# Nanobody mutations against a Chloroflexota phosphatase domain

The target is a phosphotyrosine protein phosphatase I domain-containing protein from Chloroflexota.

Target sequence: MACYPGTCLPFVTCYDPNGGSTFMANILIVCTANICRSPVAEAILRDRLSNQGLDGWQVGSAGTWASAGQLASYYSVEIMAEQDLDITGHTSKPVDDKLLGESDLILCMELGHVEALKTEFPQYTSRIYPLSEMTGQLYSIHDPYGEPRPAYEKMVAELTQLIEDGLPRIIKLARNNEEKRLDGKGD

Starting nanobody, numbered sequentially along the chain: QVQLVESGGGLVQAGGSLRLSCAASGRTFGIIGMGWYRQAPGKQRELVAAIINHGFTKYGDFVKGRFTISRGNAKNTVYLQMNSLSVEDTAVYYCAATKSYFIPSRGGSRSGSYYWGQGTQVTVSS

Predicted structure:
Amino acid sequence: MACYPGTCLPFVTCYDPNGGSTFMANILIVCTANICRSPVAEAILRDRLSNQGLDGWQVGSAGTWASAGQLASYYSVEIMAEQDLDITGHTSKPVDDKLLGESDLILCMELGHVEALKTEFPQYTSRIYPLSEMTGQLYSIHDPYGEPRPAYEKMVAELTQLIEDGLPRIIKLARNNEEKRLDGKGD
Amino acid sequence: QVQLVESGGGLVQAGGSLRLSCAASGRTFGIIGMGWYRQAPGKQRELVAAIINHGFTKYGDFVKGRFTISRGNAKNTVYLQMNSLSVEDTAVYYCAATKSYFIPSRGGSRSGSYYWGQGTQVTVSS
Repeated sequence: MACYPGTCLPFVTCYDPNGGSTFMANILIVCTANICRSPVAEAILRDRLSNQGLDGWQVGSAGTWASAGQLASYYSVEIMAEQDLDITGHTSKPVDDKLLGESDLILCMELGHVEALKTEFPQYTSRIYPLSEMTGQLYSIHDPYGEPRPAYEKMVAELTQLIEDGLPRIIKLARNNEEKRLDGKGD
Repeated sequence: QVQLVESGGGLVQAGGSLRLSCAASGRTFGIIGMGWYRQAPGKQRELVAAIINHGFTKYGDFVKGRFTISRGNAKNTVYLQMNSLSVEDTAVYYCAATKSYFIPSRGGSRSGSYYWGQGTQVTVSS
């Protein structure tokens, strides 16, 4: 499907200029390996955006140290299934310039992820935030890798709370950044 | 400053094995990962293997299960066991240490958070 001339991306569709804000923002969740934390946050955020009527928004995830093709950790899969969210189709992918450039908002699990991405990709600095900042906080979400199930349960509860409380700011930032990216120039 | 001392390189026949070692010293607080890159003449430096403090590892695609990175009991020491070596593995192997959460597959990081050894030559004869 064609969109604006010169702005058509695989994940961006035409918008309704008379129906309010119907833009199709892209949000990327980042952790280290893209197997424990970011697939969970991706699924929760996608679900909560759908509950807000933003079904067309895209949510993905990637890792700063990820190899391609790894499944989500089995504890993450189990706990998400108990909440009726299926992440069995997840496969890990590394963060790169193309994925960041396609994203309107980049939400990182750790402060170290934010710092690393801003340093390596300074052109995307305005899109990169720690997830905790969506609720006005500034901290890193603990990596449960290699720990027993209770650590994963704590991680899922923490991500759920952050995403629910931070959703208004997540939506506002993603929408504002999408408008800037699609507009391109001082409109 | 962080100093990295590599050892274990040398000449080996195709099909053989080598074990590289690297120890970091100096201002090592905040290092979250260590690993190995290699550079053959006329080619870009490329990731061979890396390991972070929790033991998670990443390998370059060309490794195909032949190499294993591990940490030593000594803090800030890593080993690279290289098996089934071929002529294409001939390169200078550089130890790297980083305080960065980002690991490039080629070249170095844009940040000053990567530290490099002087390199050790590995030569594989046919």

All structures and outcomes here are computed predictions, unverified by measurement.

## Ala50→Phe and Phe56→Ile

In the binder's CDR2 loop, Ala50 touches target Trp65 and Phe56 touches target Ala33. Is pairing Ala50→Phe with Phe56→Ile a good idea or a bad one?

A bad idea: predicted binding drops, and the starting design remains the running best. The variant cannot be placed reliably on the target, so contacts offer no explanation.

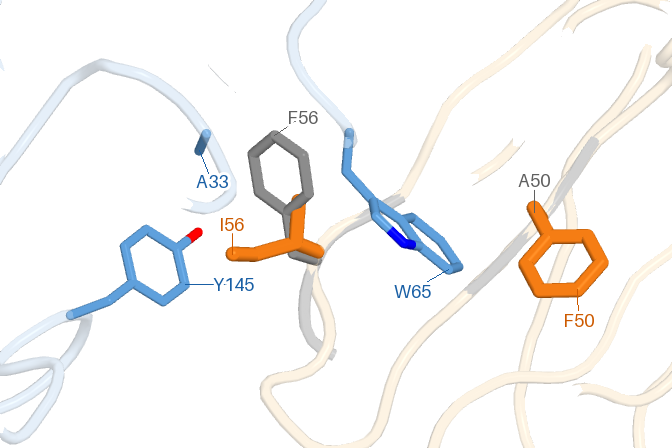
Ala50→Phe and Phe56→Ile laid onto the earlier pose, with old side chains gray, new ones orange, and target Ala33, Trp65 and Tyr145 blue. In every panel, a dashed line is a polar contact in that particular model; only those that persist from model to model count as bonds in the text.

## Phe56→Tyr

Would Phe56→Tyr, on the ring touching target Ala33, make binding worse or better?

Better, by prediction, making this the running best. Tyr56 keeps Ala33, reaches target Thr32, Ile35 and Tyr145, and hydrogen-bonds to Asp143. The added hydroxyl probably anchors the ring against that carboxylate.

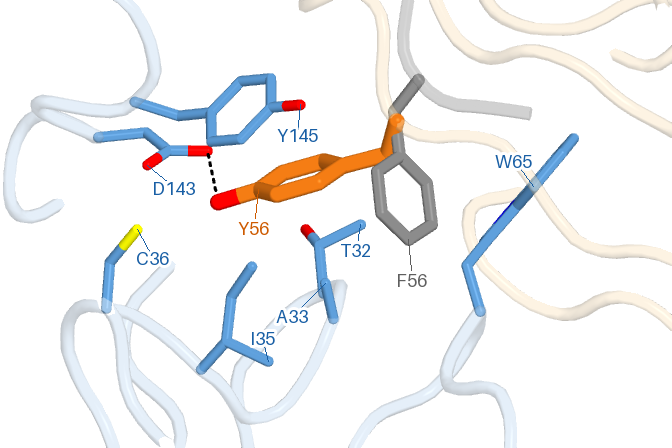
Phe56→Tyr among target Thr32, Ala33, Ile35, Asp143 and Tyr145.

## Ile52→Tyr

Binder Ile52, also in CDR2, leans on target Trp65. Is the Ile52→Tyr variant going to bind worse?

No, it is expected to bind about equally, and Ile52 stays. Tyrosine keeps Trp65 and adds target Thr32, apparently without net benefit.

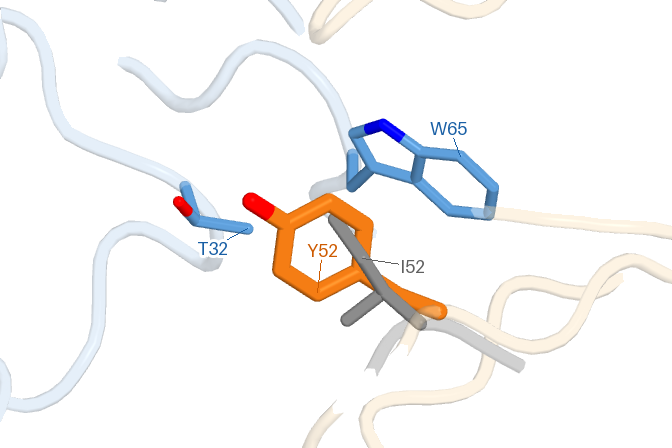
Ile52→Tyr beside target Thr32 and Trp65.

## Arg110→Glu

In the binder's CDR3 loop, Arg110 rests against target Glu120 and hydrogen-bonds to it through its own backbone. Is Arg110→Glu an upgrade?

No, a predicted downgrade, so Arg110 stays. The new glutamate makes no lasting target contact, plausibly because the negative charge of Glu120 repels it.

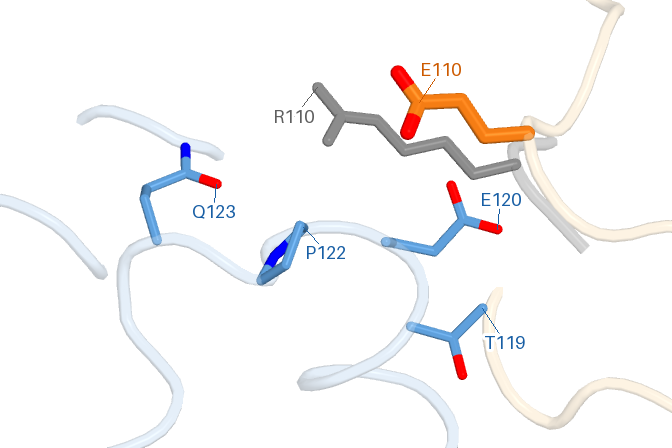
Arg110→Glu near target Thr119, Glu120 and Pro122.

## Phe102→Tyr and Ile103→Phe

In CDR3, Phe102 touches target Val95, Glu120 and Phe121, while Ile103 touches target Trp65 and bonds backbone to backbone with Thr64. Phe102→Tyr with Ile103→Phe: good idea or bad?

Good idea: computed affinity rises, and both join the running best. Tyr102 keeps Glu120 and Phe121 but loses Val95, and Phe103 repeats isoleucine's contacts. This neither explains the gain nor singles out either mutation.

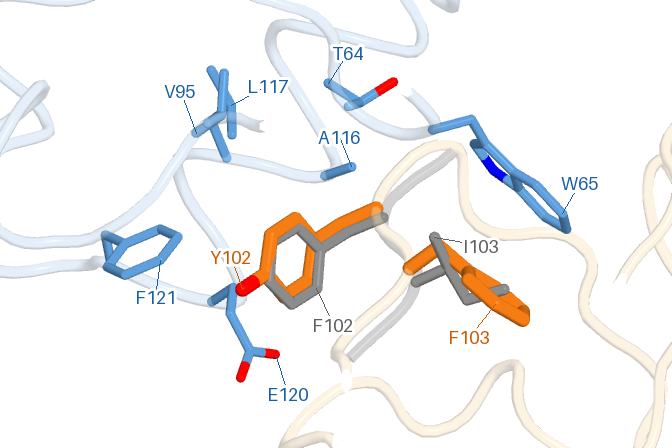
Phe102→Tyr and Ile103→Phe with target Thr64, Trp65, Val95, Glu120 and Phe121.

## Tyr56→Ile and Tyr102→Phe

Binder Tyr56 bonds to target Asp143 and touches the patch around Ala33, while binder Tyr102 meets target Glu120 and Phe121. Would Tyr56→Ile with Tyr102→Phe make binding worse or better?

Worse, in the model, so both tyrosines stay. Ile56 touches only target Ala33 and Tyr145, whereas Phe102 adds target Thr64 and Val95. Losing the ring and hydrogen bond at 56 may outweigh those additions.

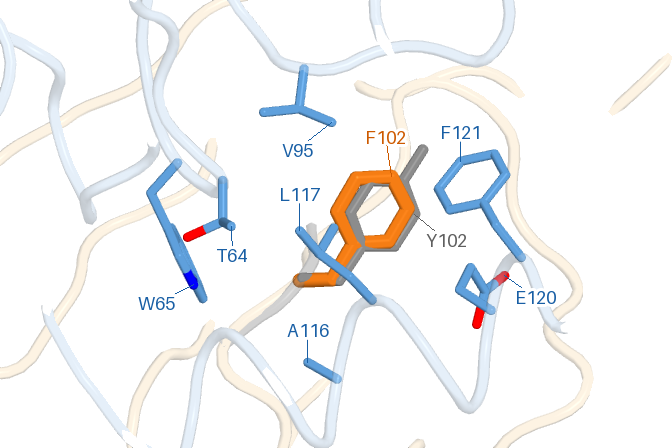
Tyr102→Phe among target Thr64, Val95, Glu120 and Phe121.

## Ile52→Asn and Phe103→Ile

Binder Ile52 and Phe103 both lie against target Trp65, and Phe103 shares a backbone bond with target Thr64. Will a variant with Ile52→Asn and Phe103→Ile bind worse?

No, it is predicted to bind better and becomes the running best. Both new residues keep those contacts. Binder Lys58 gains contact with Trp65 but loses its hydrogen bond to target Ala66. Less bulk around Trp65 may help, though this design cannot separate the two mutations.

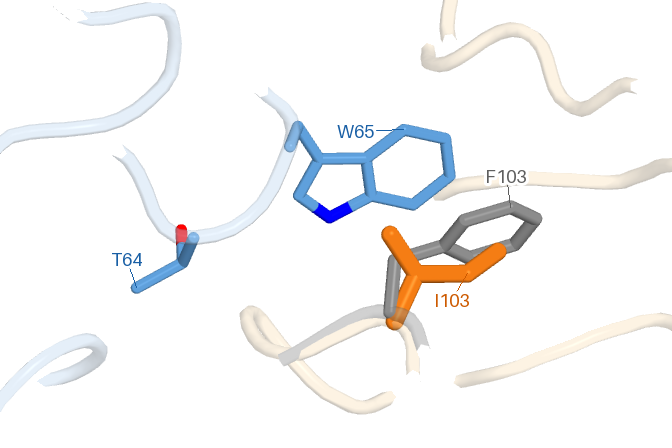
Phe103→Ile beside target Thr64 and Trp65.

## His54→Asp and Ser109→Gly

His54 in CDR2 touches target Asp143, and Ser109 in CDR3 hydrogen-bonds to target Glu120. Is His54→Asp with Ser109→Gly an upgrade?

Yes, a computed upgrade, and both are carried forward. The local contacts do not explain it: Asp54 puts a like charge near Asp143, and Gly109 only grazes Glu120. The benefit may be indirect, since binder Tyr102 now reaches target Val95 and Leu117 and hydrogen-bonds to the Val95 backbone.

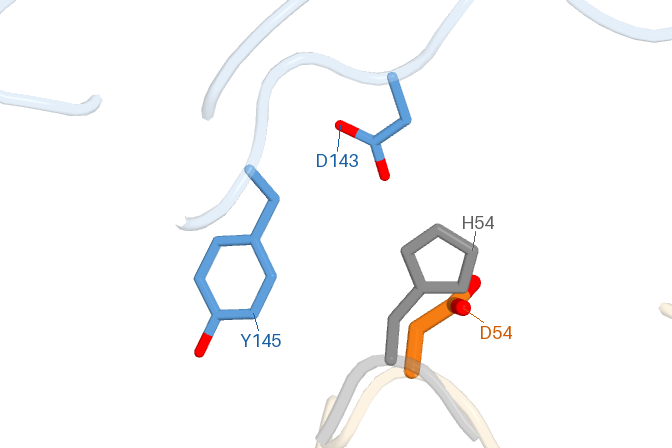
His54→Asp near target Asp143 and Tyr145.

## Ile103→Phe

Binder Ile103 still touches target Trp65 and bonds to the Thr64 backbone. Is Ile103→Phe on its own a good idea or a bad one?

A bad one: predicted binding drops sharply, and Ile103 stays. Phe103 touches Trp65 but loses the backbone bond, and binder Thr98 loses Trp65. The ring probably displaces the loop here. It kept that bond in an earlier design, so its cost may depend on the surrounding residues.

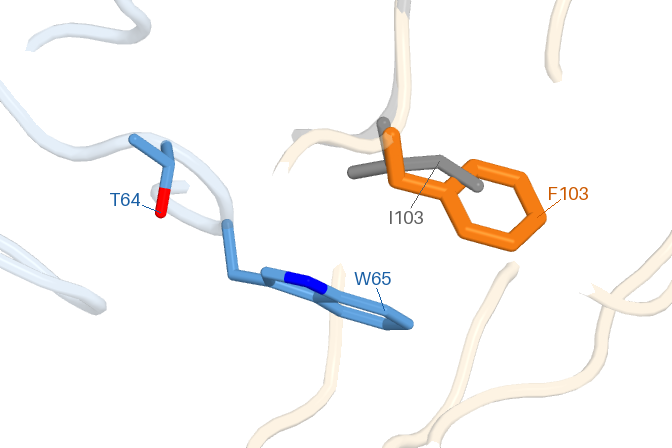
Ile103→Phe beside target Thr64 and Trp65.

## Asn52→Leu and Tyr56→Ile

Binder Asn52 touches target Trp65, while binder Tyr56 spans target Thr32, Ala33, Ile35, Asp143 and Tyr145. Would Asn52→Leu with Tyr56→Ile make binding worse or better?

Far worse, by prediction, and neither is kept. Leu52 still meets Trp65, but Ile56 retains only Thr32 and Tyr145. The lost ring and Asp143 bond likely matter, and leucine may add its own cost.

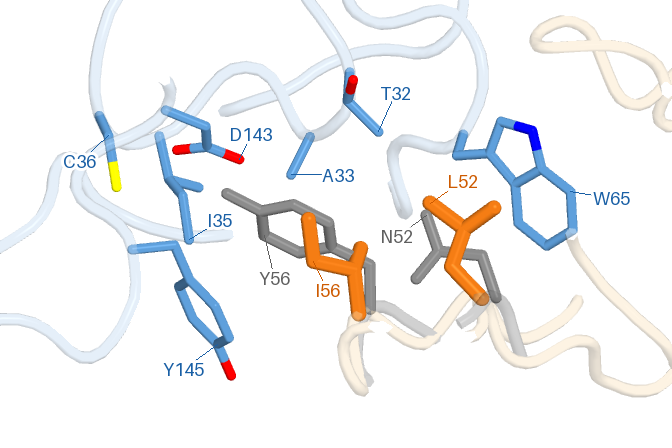
Asn52→Leu and Tyr56→Ile with target Thr32, Trp65, Asp143 and Tyr145.

## Ile103→Tyr and Tyr114→Arg

In CDR3, Ile103 engages target Thr64 and Trp65, and Tyr114 rests on target Glu120. Will a variant with Ile103→Tyr and Tyr114→Arg bind worse?

Yes, far worse in the model, so the running best stands. Tyr103 keeps isoleucine's contacts, but Arg114 finds no stable partner despite its positive charge. Binder Thr98 again loses Trp65, suggesting crowding by a ring at 103, though either mutation could be responsible.

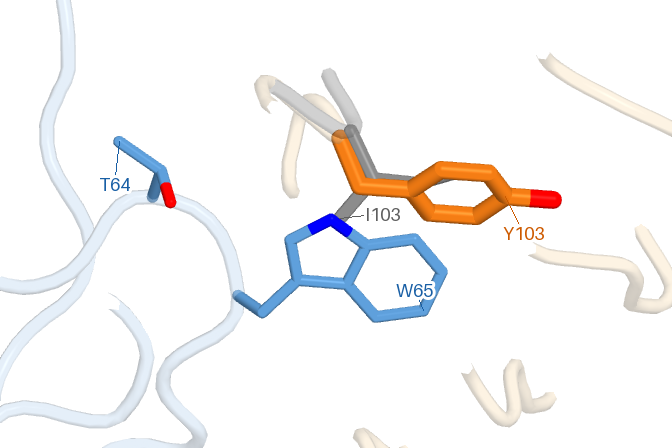
Ile103→Tyr beside target Thr64 and Trp65.

## Tyr114→Glu

Is Tyr114→Glu, replacing the binder ring that lies against target Glu120, an upgrade?

No, a predicted downgrade, and Tyr114 stays. Glu114 has no persistent target contact, probably reflecting both the missing ring and repulsion from Glu120.

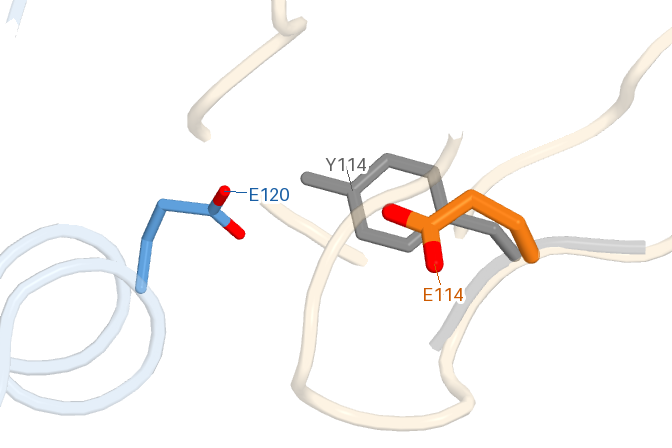
Tyr114→Glu near target Glu120.

## Asn52→Leu and Tyr102→Phe

Binder Asn52 meets target Trp65, while binder Tyr102 touches target Thr64, Leu117, Glu120 and Phe121 and bonds to Val95. Asn52→Leu with Tyr102→Phe: good idea or bad?

Bad idea: expected binding falls steeply, and neither is kept. Leu52 holds Trp65, but Phe102 retains only Glu120 and Phe121. Binder Tyr56 also loses its bond to target Asp143, although binder Lys58 and Tyr101 gain hydrogen bonds. The missing hydroxyl may unseat CDR3, and leucine may disturb CDR2.

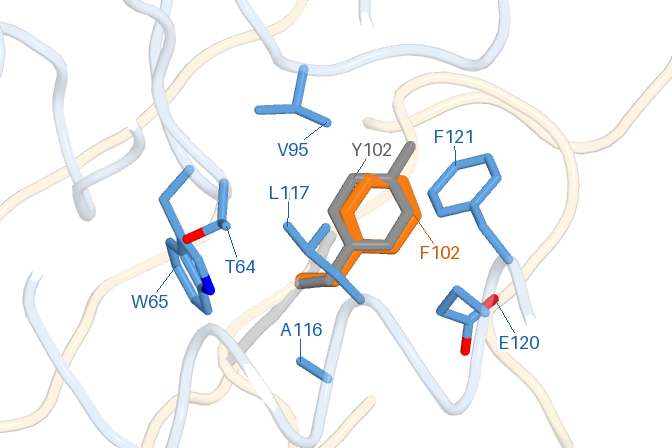
Tyr102→Phe among target Thr64, Val95, Leu117, Glu120 and Phe121.

## Tyr101→Thr and Ile103→Val

In CDR3, Tyr101 lies against Gly112 and His113 of a target helix, Ile103 touches target Trp65, and both backbones bond to target Thr64. Would Tyr101→Thr with Ile103→Val make binding worse or better?

Worse, as computed, leaving the running best unchanged. Most of those contacts survive, but Thr101 misses Gly112, and binder Tyr114 loses target Glu120. The smaller side chains probably fill the interface less well.

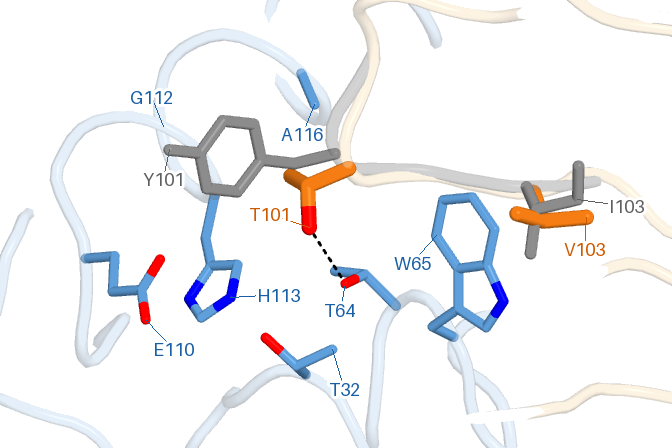
Tyr101→Thr and Ile103→Val with target Thr64, Trp65, Gly112 and His113.

## Asn52→Leu and Tyr56→Phe

Binder Asn52 sits against target Trp65, and binder Tyr56 bonds to target Asp143 beside the Ala33 patch. Will a variant with Asn52→Leu and Tyr56→Phe bind worse?

Yes, it is predicted to bind far worse and is set aside. Leu52 keeps Trp65, but Phe56 touches only target Ala33 and Tyr145. Binder Tyr59 and Tyr102 lose their hydrogen bonds to target Ser67 and Val95, respectively. This fits the earlier benefit of the hydroxyl at 56, though leucine may share the blame.

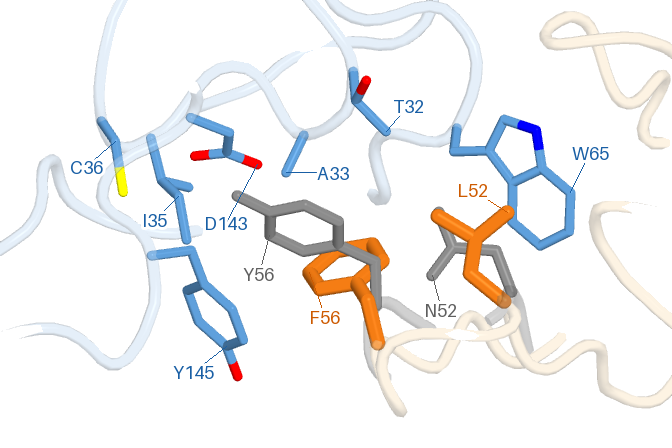
Asn52→Leu and Tyr56→Phe with target Ala33, Trp65, Asp143 and Tyr145.

## Which design ranks highest?

The overall best carries Ile52→Asn, His54→Asp, Phe56→Tyr, Phe102→Tyr and Ser109→Gly. It is predicted to bind far better than the start, with a confidently modelled interface.

Its sequence: QVQLVESGGGLVQAGGSLRLSCAASGRTFGIIGMGWYRQAPGKQRELVAAINNDGYTKYGDFVKGRFTISRGNAKNTVYLQMNSLSVEDTAVYYCAATKSYYIPSRGGGRSGSYYWGQGTQVTVSS

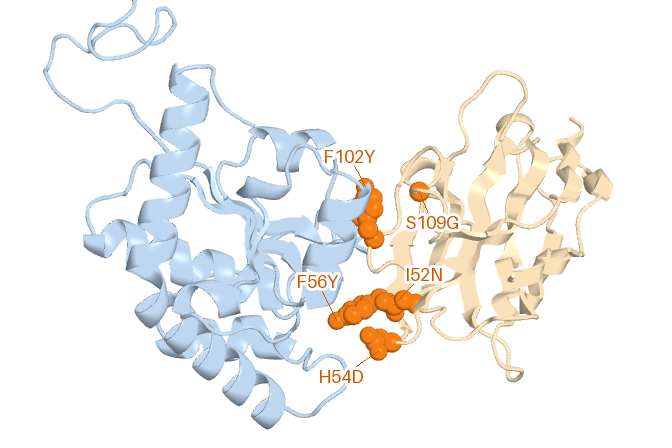
The final complex, with the target pale blue, the binder pale orange, and side chains that differ from the start as orange spheres.

## What does this target want from a binder?

The predictions most clearly favor tyrosine at binder position 56, with a ring for the patch around target Ala33 and a hydroxyl for Asp143. They also favor Tyr102, bonded to the target's Val95 backbone, although that position never changes alone.

Around target Thr64 and Trp65, the favored binder has small Ala50, Asn52, and backbone hydrogen bonds from aromatic Tyr101 and branched Ile103. Target Glu120 is best met by binder Arg110 and Tyr114. Binder Asp54 and Gly109 are supported only as a pair.

The predictions argue against glutamate at binder positions 110 and 114, losing the hydroxyl at 56, and a ring at 103 in the final design. Leucine at 52 is also suspect: every design carrying it fares far worse, though each also gives up a tyrosine.